# Nanobody substitutions against Osmia odorant-binding protein 5

Target, odorant-binding protein 5 from Osmia: MAVAINAEPDDVYLDLMKDQLIHCAKKNGLTEKTPKEIFYNELERGEEKASCLVECTMKLRSFIKDSKINLDNVQEFLKIVHADEPDLLKQKQKTAVDCFDKVKDIDGCKMAFSYVKCFMEN

Starting nanobody (the binder), numbered sequentially along its chain: QVQLAESGGGLVQAGGSLRLSCAASGRTFSILEMGWFRQAPGKERDFVAGILWTVGTTYYADSVKGRFTITRDNYKNTLYLQMDSLKPEDTAVYYCKGVIRRRRSAPLEEVWGQGTLVTVSS

Structure prediction before any mutation:
């Protein structure tokens, strides 16, 4: 049975990464089922925990390599997601690069969280 | 419509191997990514392994890394999971999932197979 994925840009990424987010949450004993519930509950426990959940998720998707954002993998993912939206693709690819530059001097969970926040806000 | 068909499940002794296949069929479609999930008795379905279809980037749950290998055949639209060094805790129904686009400009869709049972005896 086919289930349509949300086409909204920010929501589509979360939908596509939800399984890895849930997997990472289970490692920390979380039982919530939706990405928003998982993230919100972790944020209430502390920004560090929420940041490390994001890092785990990105590592699992190979968006982080050697403690750095793997920009090539992020760009290839964006090309796949936005193949039929060339103007939006160009916009998102530029944002991916700009946000990479903003976090290149930080690492770990803080880097992952800051990158996603930068990407989602722009 | 697009259909996913798993095969290759069965009964195997601990330490043994199985190879699962998932064939994607249907009228014109493109695959963005595919993955394997499993549902053990009394548990929720959980992520096992995934692959970005065109670039070939693979990613794995920690519990199977080093023992399972995900591959694909772009020509046959077929996903594979080579499962080596099997353990009783790998016992589950294994599901194939695809993220596909039916035609240019169509929304992304999640498609699931029916599942194939893998039983690993001690």
């Amino acid at each position: 049975m086919a289930v349509a994925i949300n086409a909204e840009p920010d929501d589509v990424y979360l939908d596509l990464m939800k399984d890895q987010l849930i997997h990472c949450a289970k490692k920390n004993g979380l039982t919530e089922k939706t990405p928003k519930e998982i993230f919100y509950n972790e944020l209430e426990r502390g920004e560090e925990k929420a940041s490390c959940l994001v890092e785990c998720t990105m590592k699992l998707r190979s968006f982080i390599k050697d403690s750095k954002i793997n920009l090539d993998n992020v760009q290839e993912f964006l090309k796949i997601v936005h193949a039929d939206e060339p103007d939006l693709l160009k916009q998102k690819q530029k944002t991916a690069v700009d946000c990479f530059d903003k976090v290149k001097d930080i690492d770990g969970c803080k880097m992952a969280f800051s990158y996603v926040k930068c990407f989602m806000e722009n | 419509q697009v259909q996913l068909a798993e095969s290759g499940g069965g009964l195997v002794q601990a330490g043994g191997s199985l190879r699962l296949s998932c064939a994607a069929s249907g009228r014109t479609f493109s695959i963005l990514e595919m993955g394997w999930f499993r549902q053990a008795p009394g548990k929720e379905r959980d992520f096992v392994a995934g692959i970005l279809w065109t670039v070939g980037t693979t990613y794995y749950a920690d519990s199977v890394k080093g023992r399972f290998t995900i591959t694909r055949d772009n020509y046959k639209n077929t996903l594979y999971l080579q499962m080596d060094s099997l353990k009783p805790e790998d016992t589950a129904v294994y599901y194939c999932k695809g993220v596909i686009r039916r035609r240019r400009s169509a929304p992304l869709e999640e498609v699931w197979g029916q599942g194939t049972l893998v039983t690993v005896s001690s």

All structures and binding outcomes here are computed predictions, and none comes from an experiment.

## Mutant 1: E109L

What happens when leucine replaces a CDR3 glutamate in the starting design, the first parent?

Result: E109L leaves predicted affinity about the same. The binder's E109 rests against target A2, whereas leucine finds no steady partner, so this contact seems to matter little. The parent stays.

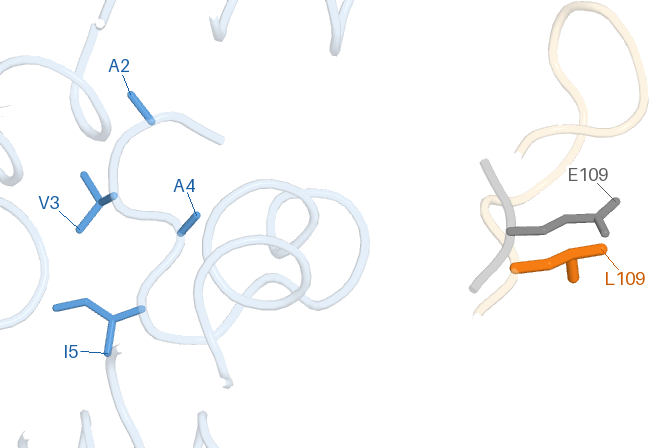
E109L near target A2 and V3, with the old side chain gray, the new one orange and target residues blue. Only one of the repeated predictions is pictured each time, with dashes for its possible hydrogen bonds; only those that persist from model to model count as bonds in the text.

## Mutant 2: L108I and E110Y

How does CDR3 respond to isoleucine at 108 and tyrosine at 110?

Result: The pair brings a large predicted loss. In the parent, binder L108 and E110 form backbone hydrogen bonds with target I5 and V3. L108 also packs against I5 and L16, while E110 forms a salt bridge with target K18.

Isoleucine holds no steady contact, tyrosine instead meets target D15 and L16, and binder V99 loses its packing. The loop appears to release the target's N-terminal segment, though neither substitution can be blamed alone. Both are dropped.

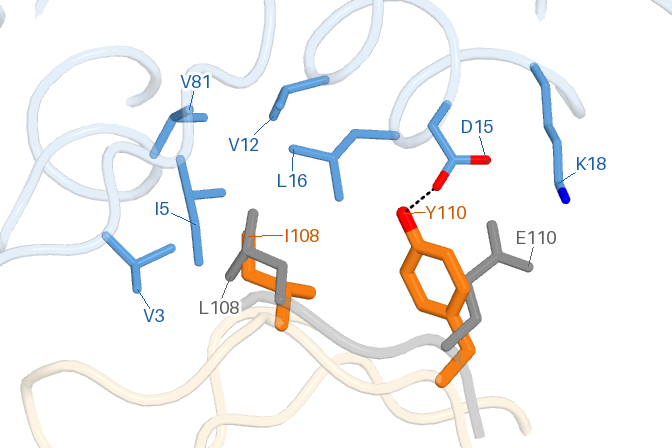
L108I and E110Y with target V3, I5, D15, L16 and K18.

## Mutant 3: Y59Q

Can glutamine stand in for this CDR2 tyrosine?

Result: Predicted affinity falls with Y59Q. Glutamine still packs against target L60 and R61 but lacks the tyrosine's hydrogen bond to R61, and binder V99 loses touch with target I5. Whether either change causes the drop is unclear. The parent is retained.

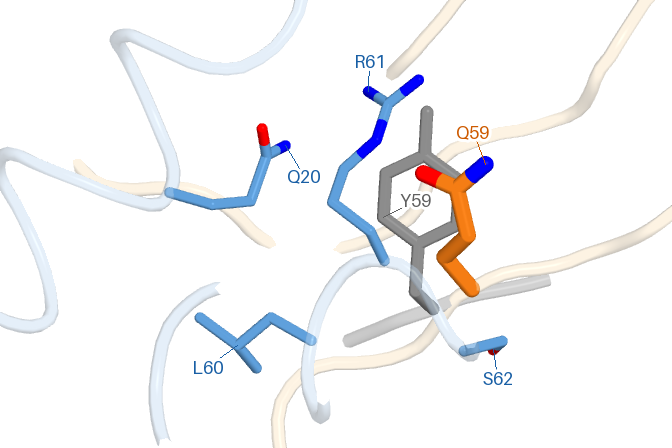
Y59Q beside target L60 and R61.

## Mutant 4: L32K and T54F

What follows from lysine in CDR1 combined with phenylalanine in CDR2?

Result: The predicted effect is strongly negative. In the parent, binder L32 packs against I80 on a target helix, and T54 only grazes it. The mutant cannot be placed on the target with confidence, so there are no new contacts to interpret. The pair is discarded.

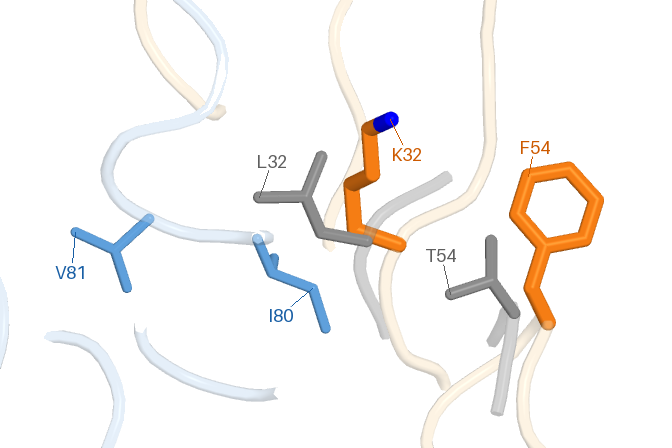
L32K and T54F near target I80 and V81.

## Mutant 5: L32K

What does the CDR1 lysine do by itself?

Result: L32K gives a predicted loss, smaller than that of the pair, which suggests that T54F adds to the damage there. Lysine still packs against target I80, but its charge probably suits this nonpolar patch poorly. Binder R101 gains a hydrogen bond to the I80 backbone, while binder V99 and R104 lose packing on target I5 and D84, respectively. Leucine stays.

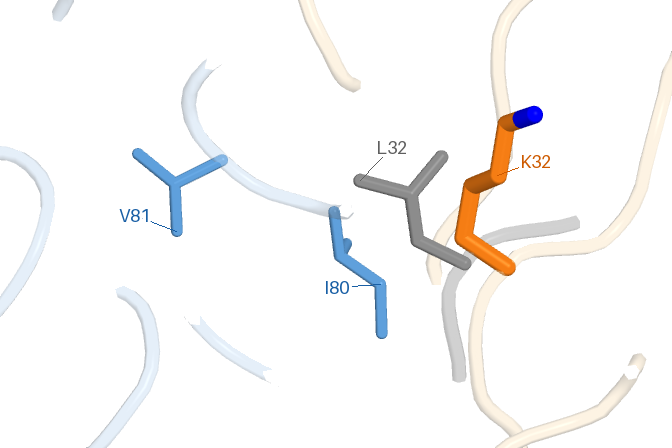
L32K beside target I80 and V81.

## Mutant 6: R101Y

How does tyrosine compare with arginine at this CDR3 position?

Result: R101Y lowers predicted affinity. The arginine forms a salt bridge with D84 in a target loop and a hydrogen bond to the backbone of target V81. Tyrosine makes no lasting contact, plausibly because it has no positive charge to offer the aspartate. The parent keeps R101.

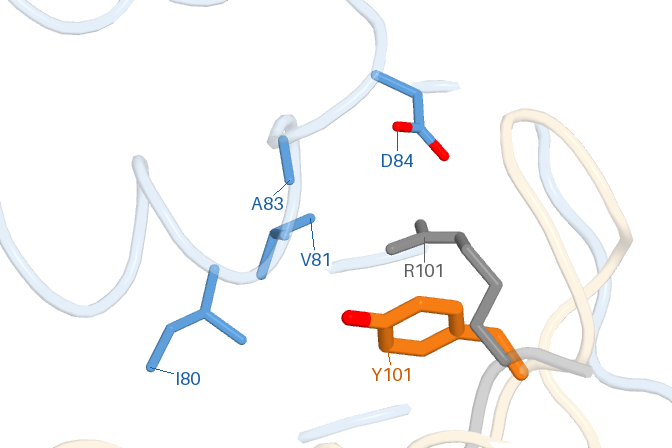
R101Y near target V81 and D84.

## Mutant 7: Y59I and R101Y

What if the CDR3 tyrosine is combined with isoleucine in CDR2?

Result: Predicted affinity falls sharply. The replaced side chains contact target L60 and R61 (from position 59) and V81 and D84 (from 101), and the mutant has no reliable modelled placement. The loss exceeds that of R101Y alone, suggesting a further cost from isoleucine in this combination. Neither is kept.

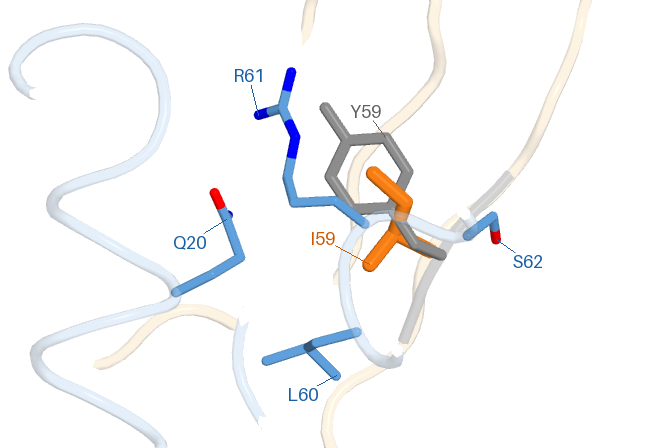
Y59I near target L60 and R61, with the mutant laid onto the parent's pose.

## Mutant 8: L52R

What does arginine do in place of this CDR2 leucine?

Result: The predicted effect of L52R is negative. Like leucine, arginine packs against target I80, and it adds packing on target F63 and a hydrogen bond to the backbone of target R61. It also brings its positive charge close to that of R61, and repulsion may outweigh the added contacts. The parent is unchanged.

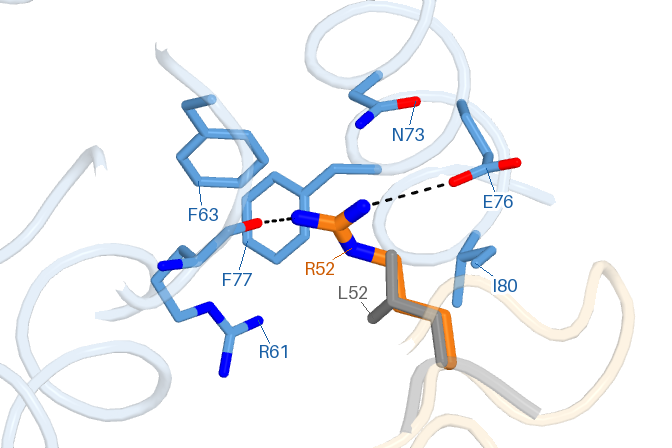
L52R among target R61, F63 and I80.

## Mutant 9: Y59G

What happens when CDR2 position 59 has no side chain?

Result: Y59G yields a predicted gain. The tyrosine's packing on target L60 and R61 and its hydrogen bond to R61 disappear, and glycine merely brushes target L60 and S62. The contacts do not explain the improvement. Since glutamine fares poorly here, glycine's minimal size or backbone freedom may be what helps the binder settle. This mutant becomes the parent.

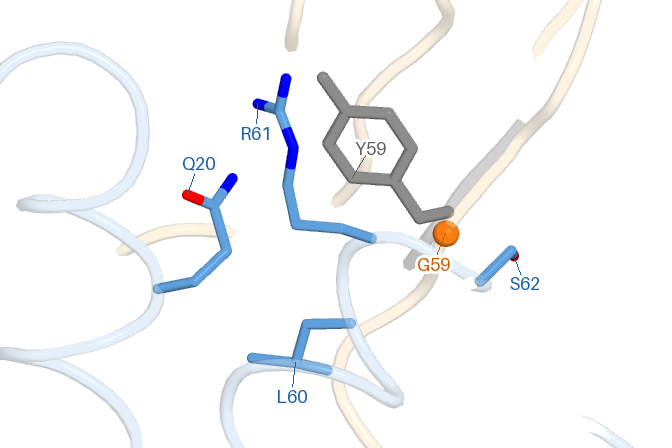
Y59G beside target L60, R61 and S62.

## Mutant 10: T57S and V99R

How do serine in CDR2 and arginine in CDR3 fare together?

Result: Predicted affinity is essentially unchanged. Serine hydrogen-bonds to target N73, which threonine only skims. Valine packs against target I5 and L16, whereas arginine keeps L16, bonds to the backbone of target D15 and L16, and forms a salt bridge with target D19.

However, the arginine lies near the like charge of target R61, and binder L108 and E109 let go of the target's N-terminal segment. Gains and losses may cancel. The Y59G parent stays.

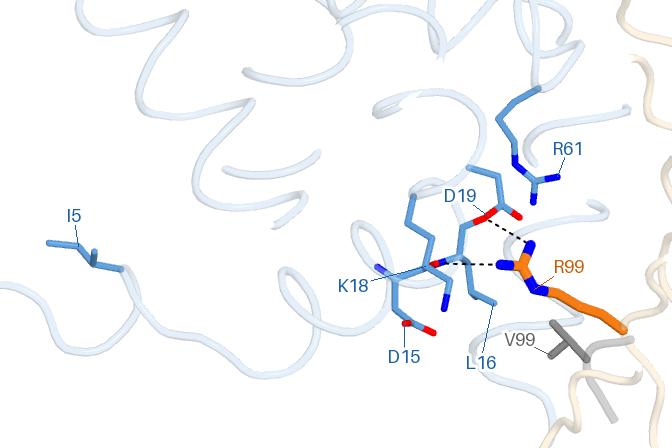
V99R with target I5, D15, L16, D19 and R61.

## Mutant 11: S105R and L108F

What comes of two larger side chains in CDR3?

Result: Together, S105R and L108F raise predicted affinity. Arginine keeps the serine's backbone hydrogen bond to target D84, and also packs against D84 and bonds to its backbone. Phenylalanine preserves the leucine's backbone bond and packing with target I5, while trading target L16 for V81. Binder V99 loses contact with I5.

A long polar side chain may suit the acidic loop, and a ring the nonpolar surface, but their contributions cannot be separated. Both enter the parent.

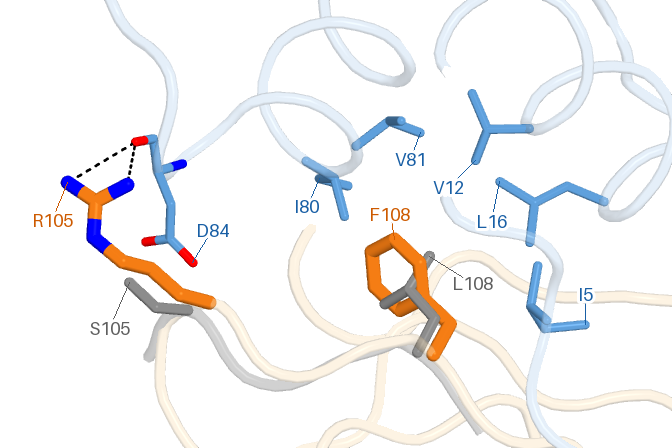
S105R and L108F with target I5, L16, V81 and D84.

## Mutant 12: L32P

How does proline behave in CDR1?

Result: A predicted loss follows L32P. In this parent, the leucine spans target L16 and I80, while proline reaches only I80. Shorter reach need not be the cause, since proline also restricts the backbone and could distort the loop. It is not carried forward.

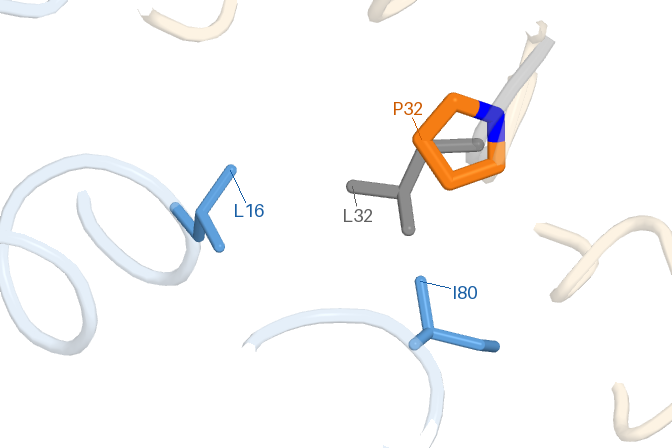
L32P near target L16 and I80.

## Mutant 13: L32F

And what about an aromatic ring at the same position?

Result: Predicted affinity rises with L32F. Phenylalanine retains the leucine's contacts with target L16 and I80 and extends to F77 and V81. Meanwhile, binder F47 leaves target Q20 and binder F108 leaves target V81. An uncharged, nonpolar side chain is a reasonable match for this helical patch, though the wider packing is not necessarily the source of the gain. F32 joins the parent.

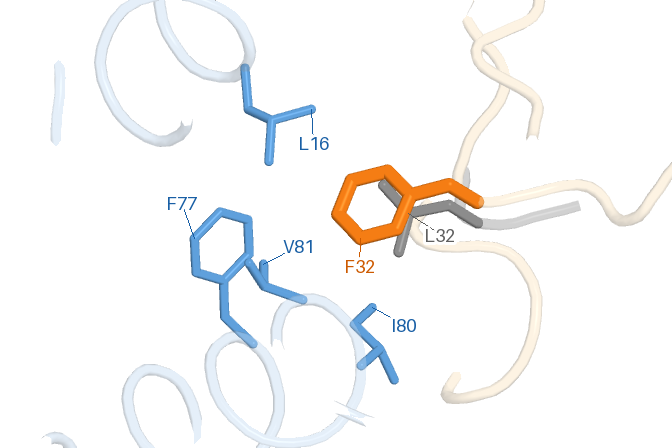
L32F among target L16, F77, I80 and V81.

## Mutant 14: V55I

Does an extra methylene group in CDR2 matter?

Result: The predicted effect of V55I is neutral. Isoleucine packs against target E76 and I80, which valine hardly reaches in this parent. Closer contact at this spot apparently adds little, and valine stays.

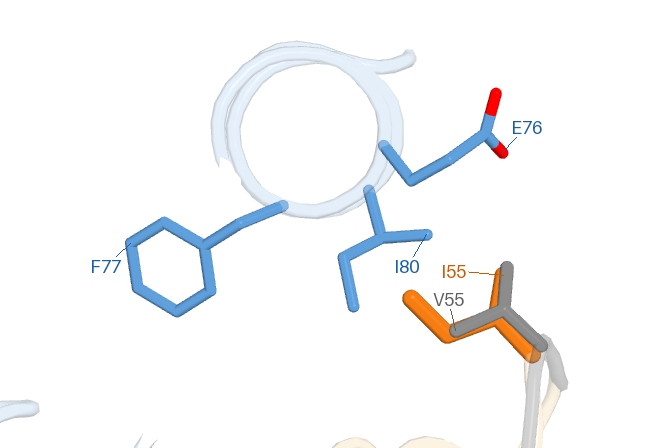
V55I beside target E76 and I80.

## Mutant 15: T57S

What does the CDR2 serine do as a single substitution?

Result: T57S produces a predicted loss. Threonine lightly touches target R61, S62 and N73. Serine has no stable contact, and the N73 hydrogen bond seen in mutant 10 is absent. Such faint contacts hardly explain the loss, and because the parent has changed, this result cannot reveal what V99R contributes in mutant 10. Threonine is retained.

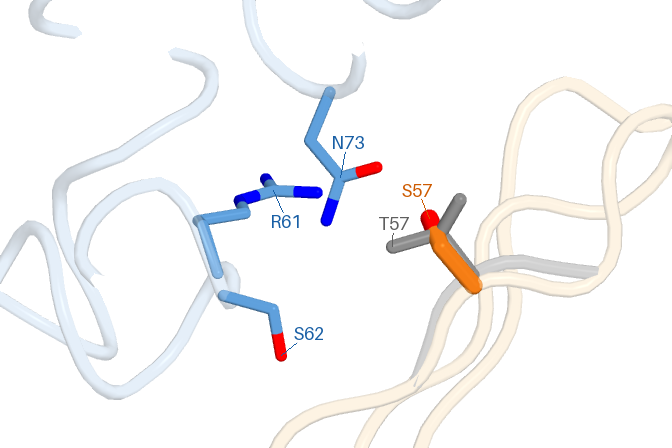
T57S near target R61, S62 and N73.

## Mutant 16: F32V

How does a small, branched side chain compare with the CDR1 ring?

Result: F32V leaves predicted affinity roughly level. The ring's packing on target L16, F77, I80 and V81 shrinks to a light touch on I80. Binder L52 also loses target F77, while binder F108 regains target V81, perhaps compensating. Broad packing from position 32 therefore seems dispensable, and contacts alone do not explain why both residues do well. The parent keeps F32.

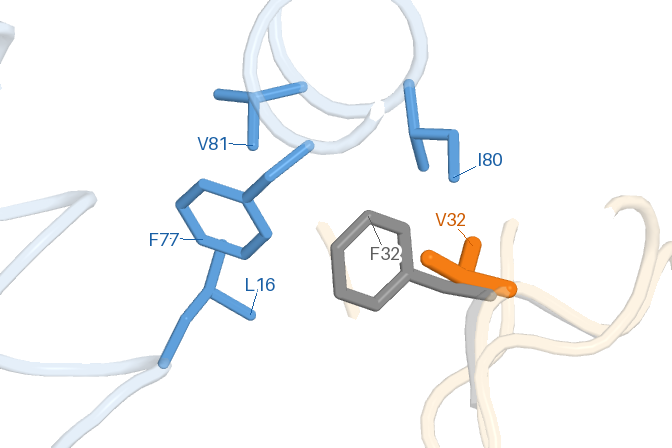
F32V with target L16, F77, I80 and V81.

## Mutant 17: G59Y

What happens when the original CDR2 tyrosine returns in the current parent?

Result: G59Y causes a large predicted loss. Tyrosine recovers its packing on target L60 and R61 and its hydrogen bond to R61, none of which glycine offers. At the same time, the binder's framework residue F47 shifts from target H23 and L60 to Q20. A side chain at 59 may hinder the seating of the neighboring framework, an inference consistent with glycine's advantage in mutant 9. Glycine stays.

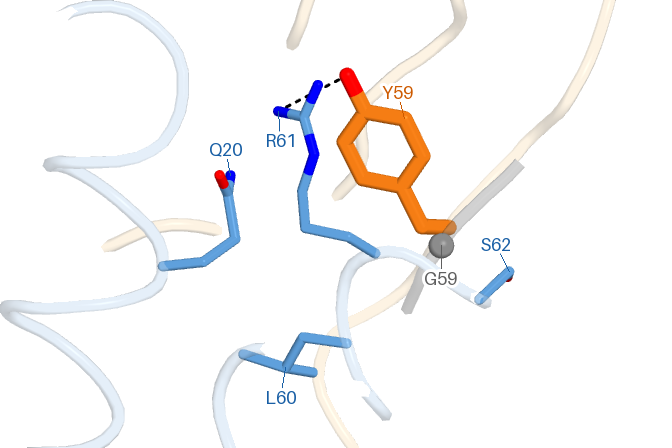
G59Y beside target Q20, L60, R61 and S62.

## Mutant 18: F108I and E110D

What is the effect of isoleucine and aspartate at these CDR3 positions?

Result: Predicted affinity drops with this pair. In the current parent, binder F108 packs against target V12 and L16, and isoleucine keeps only L16. Aspartate preserves the glutamate's salt bridge with target K18 and avoids its closeness to the like charge of target D19.

Elsewhere, binder R101 loses its salt bridge and R105 its backbone hydrogen bond, both with target D84, and binder K97 approaches the like charge of target K18. The disturbance seems to spread along the loop, but it cannot be assigned to either substitution. Neither is adopted.

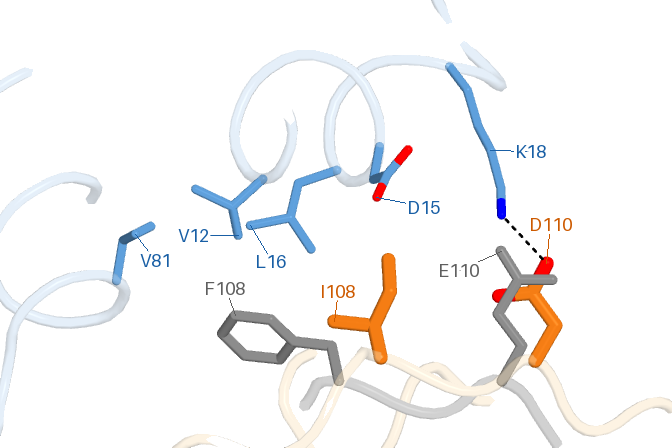
F108I and E110D with target V12, L16 and K18.

## The final design

The best design overall is mutant 13, which carries L32F, Y59G, S105R and L108F. Its predicted affinity is far above that of the starting nanobody, and its interface is modelled with confidence.

Final sequence: QVQLAESGGGLVQAGGSLRLSCAASGRTFSIFEMGWFRQAPGKERDFVAGILWTVGTTGYADSVKGRFTITRDNYKNTLYLQMDSLKPEDTAVYYCKGVIRRRRRAPFEEVWGQGTLVTVSS

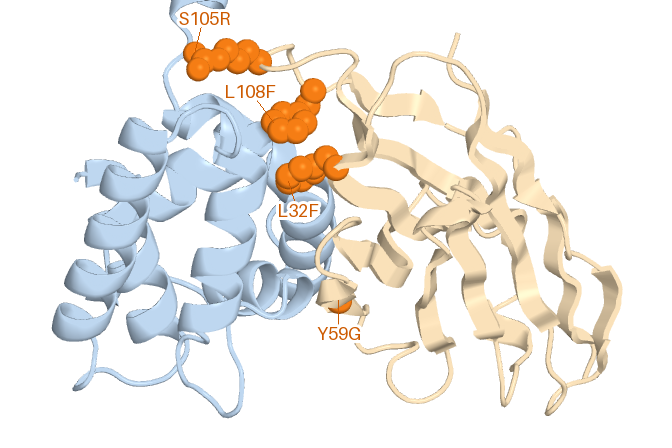
The whole final complex, with the target pale blue, the binder pale orange and the side chains that differ from the start as orange spheres.

## What this target wants from a binder

The predictions favor nonpolar side chains against the target's helical surface at V12, L16, F77, I80 and V81, supplied by binder F32, L52 and F108. Valine serves about as well as phenylalanine at 32, and F108 is supported only in combination with R105.

Around that surface, they favor complementary charges. Binder R101, R104 and R105 gather at target D84, with R101 supported by its own substitution. Binder E33, E44, D62, K97 and E110 pair with target R61, K26, K27, D19 and K18, respectively, although none of these salt bridges is tested alone. Framework F37, D46 and F47 lie against target D19, H23 and L60, and nearby, glycine is preferred at binder position 59 and threonine at 57.

The predictions argue against lysine or proline at 32, arginine at 52, tyrosine at 101, and tyrosine or glutamine at 59. Both pairs that put isoleucine at 108 while replacing E110 also fare poorly. Added contacts are an unreliable guide on this target, where removing a side chain that makes a hydrogen bond gives a clear predicted gain.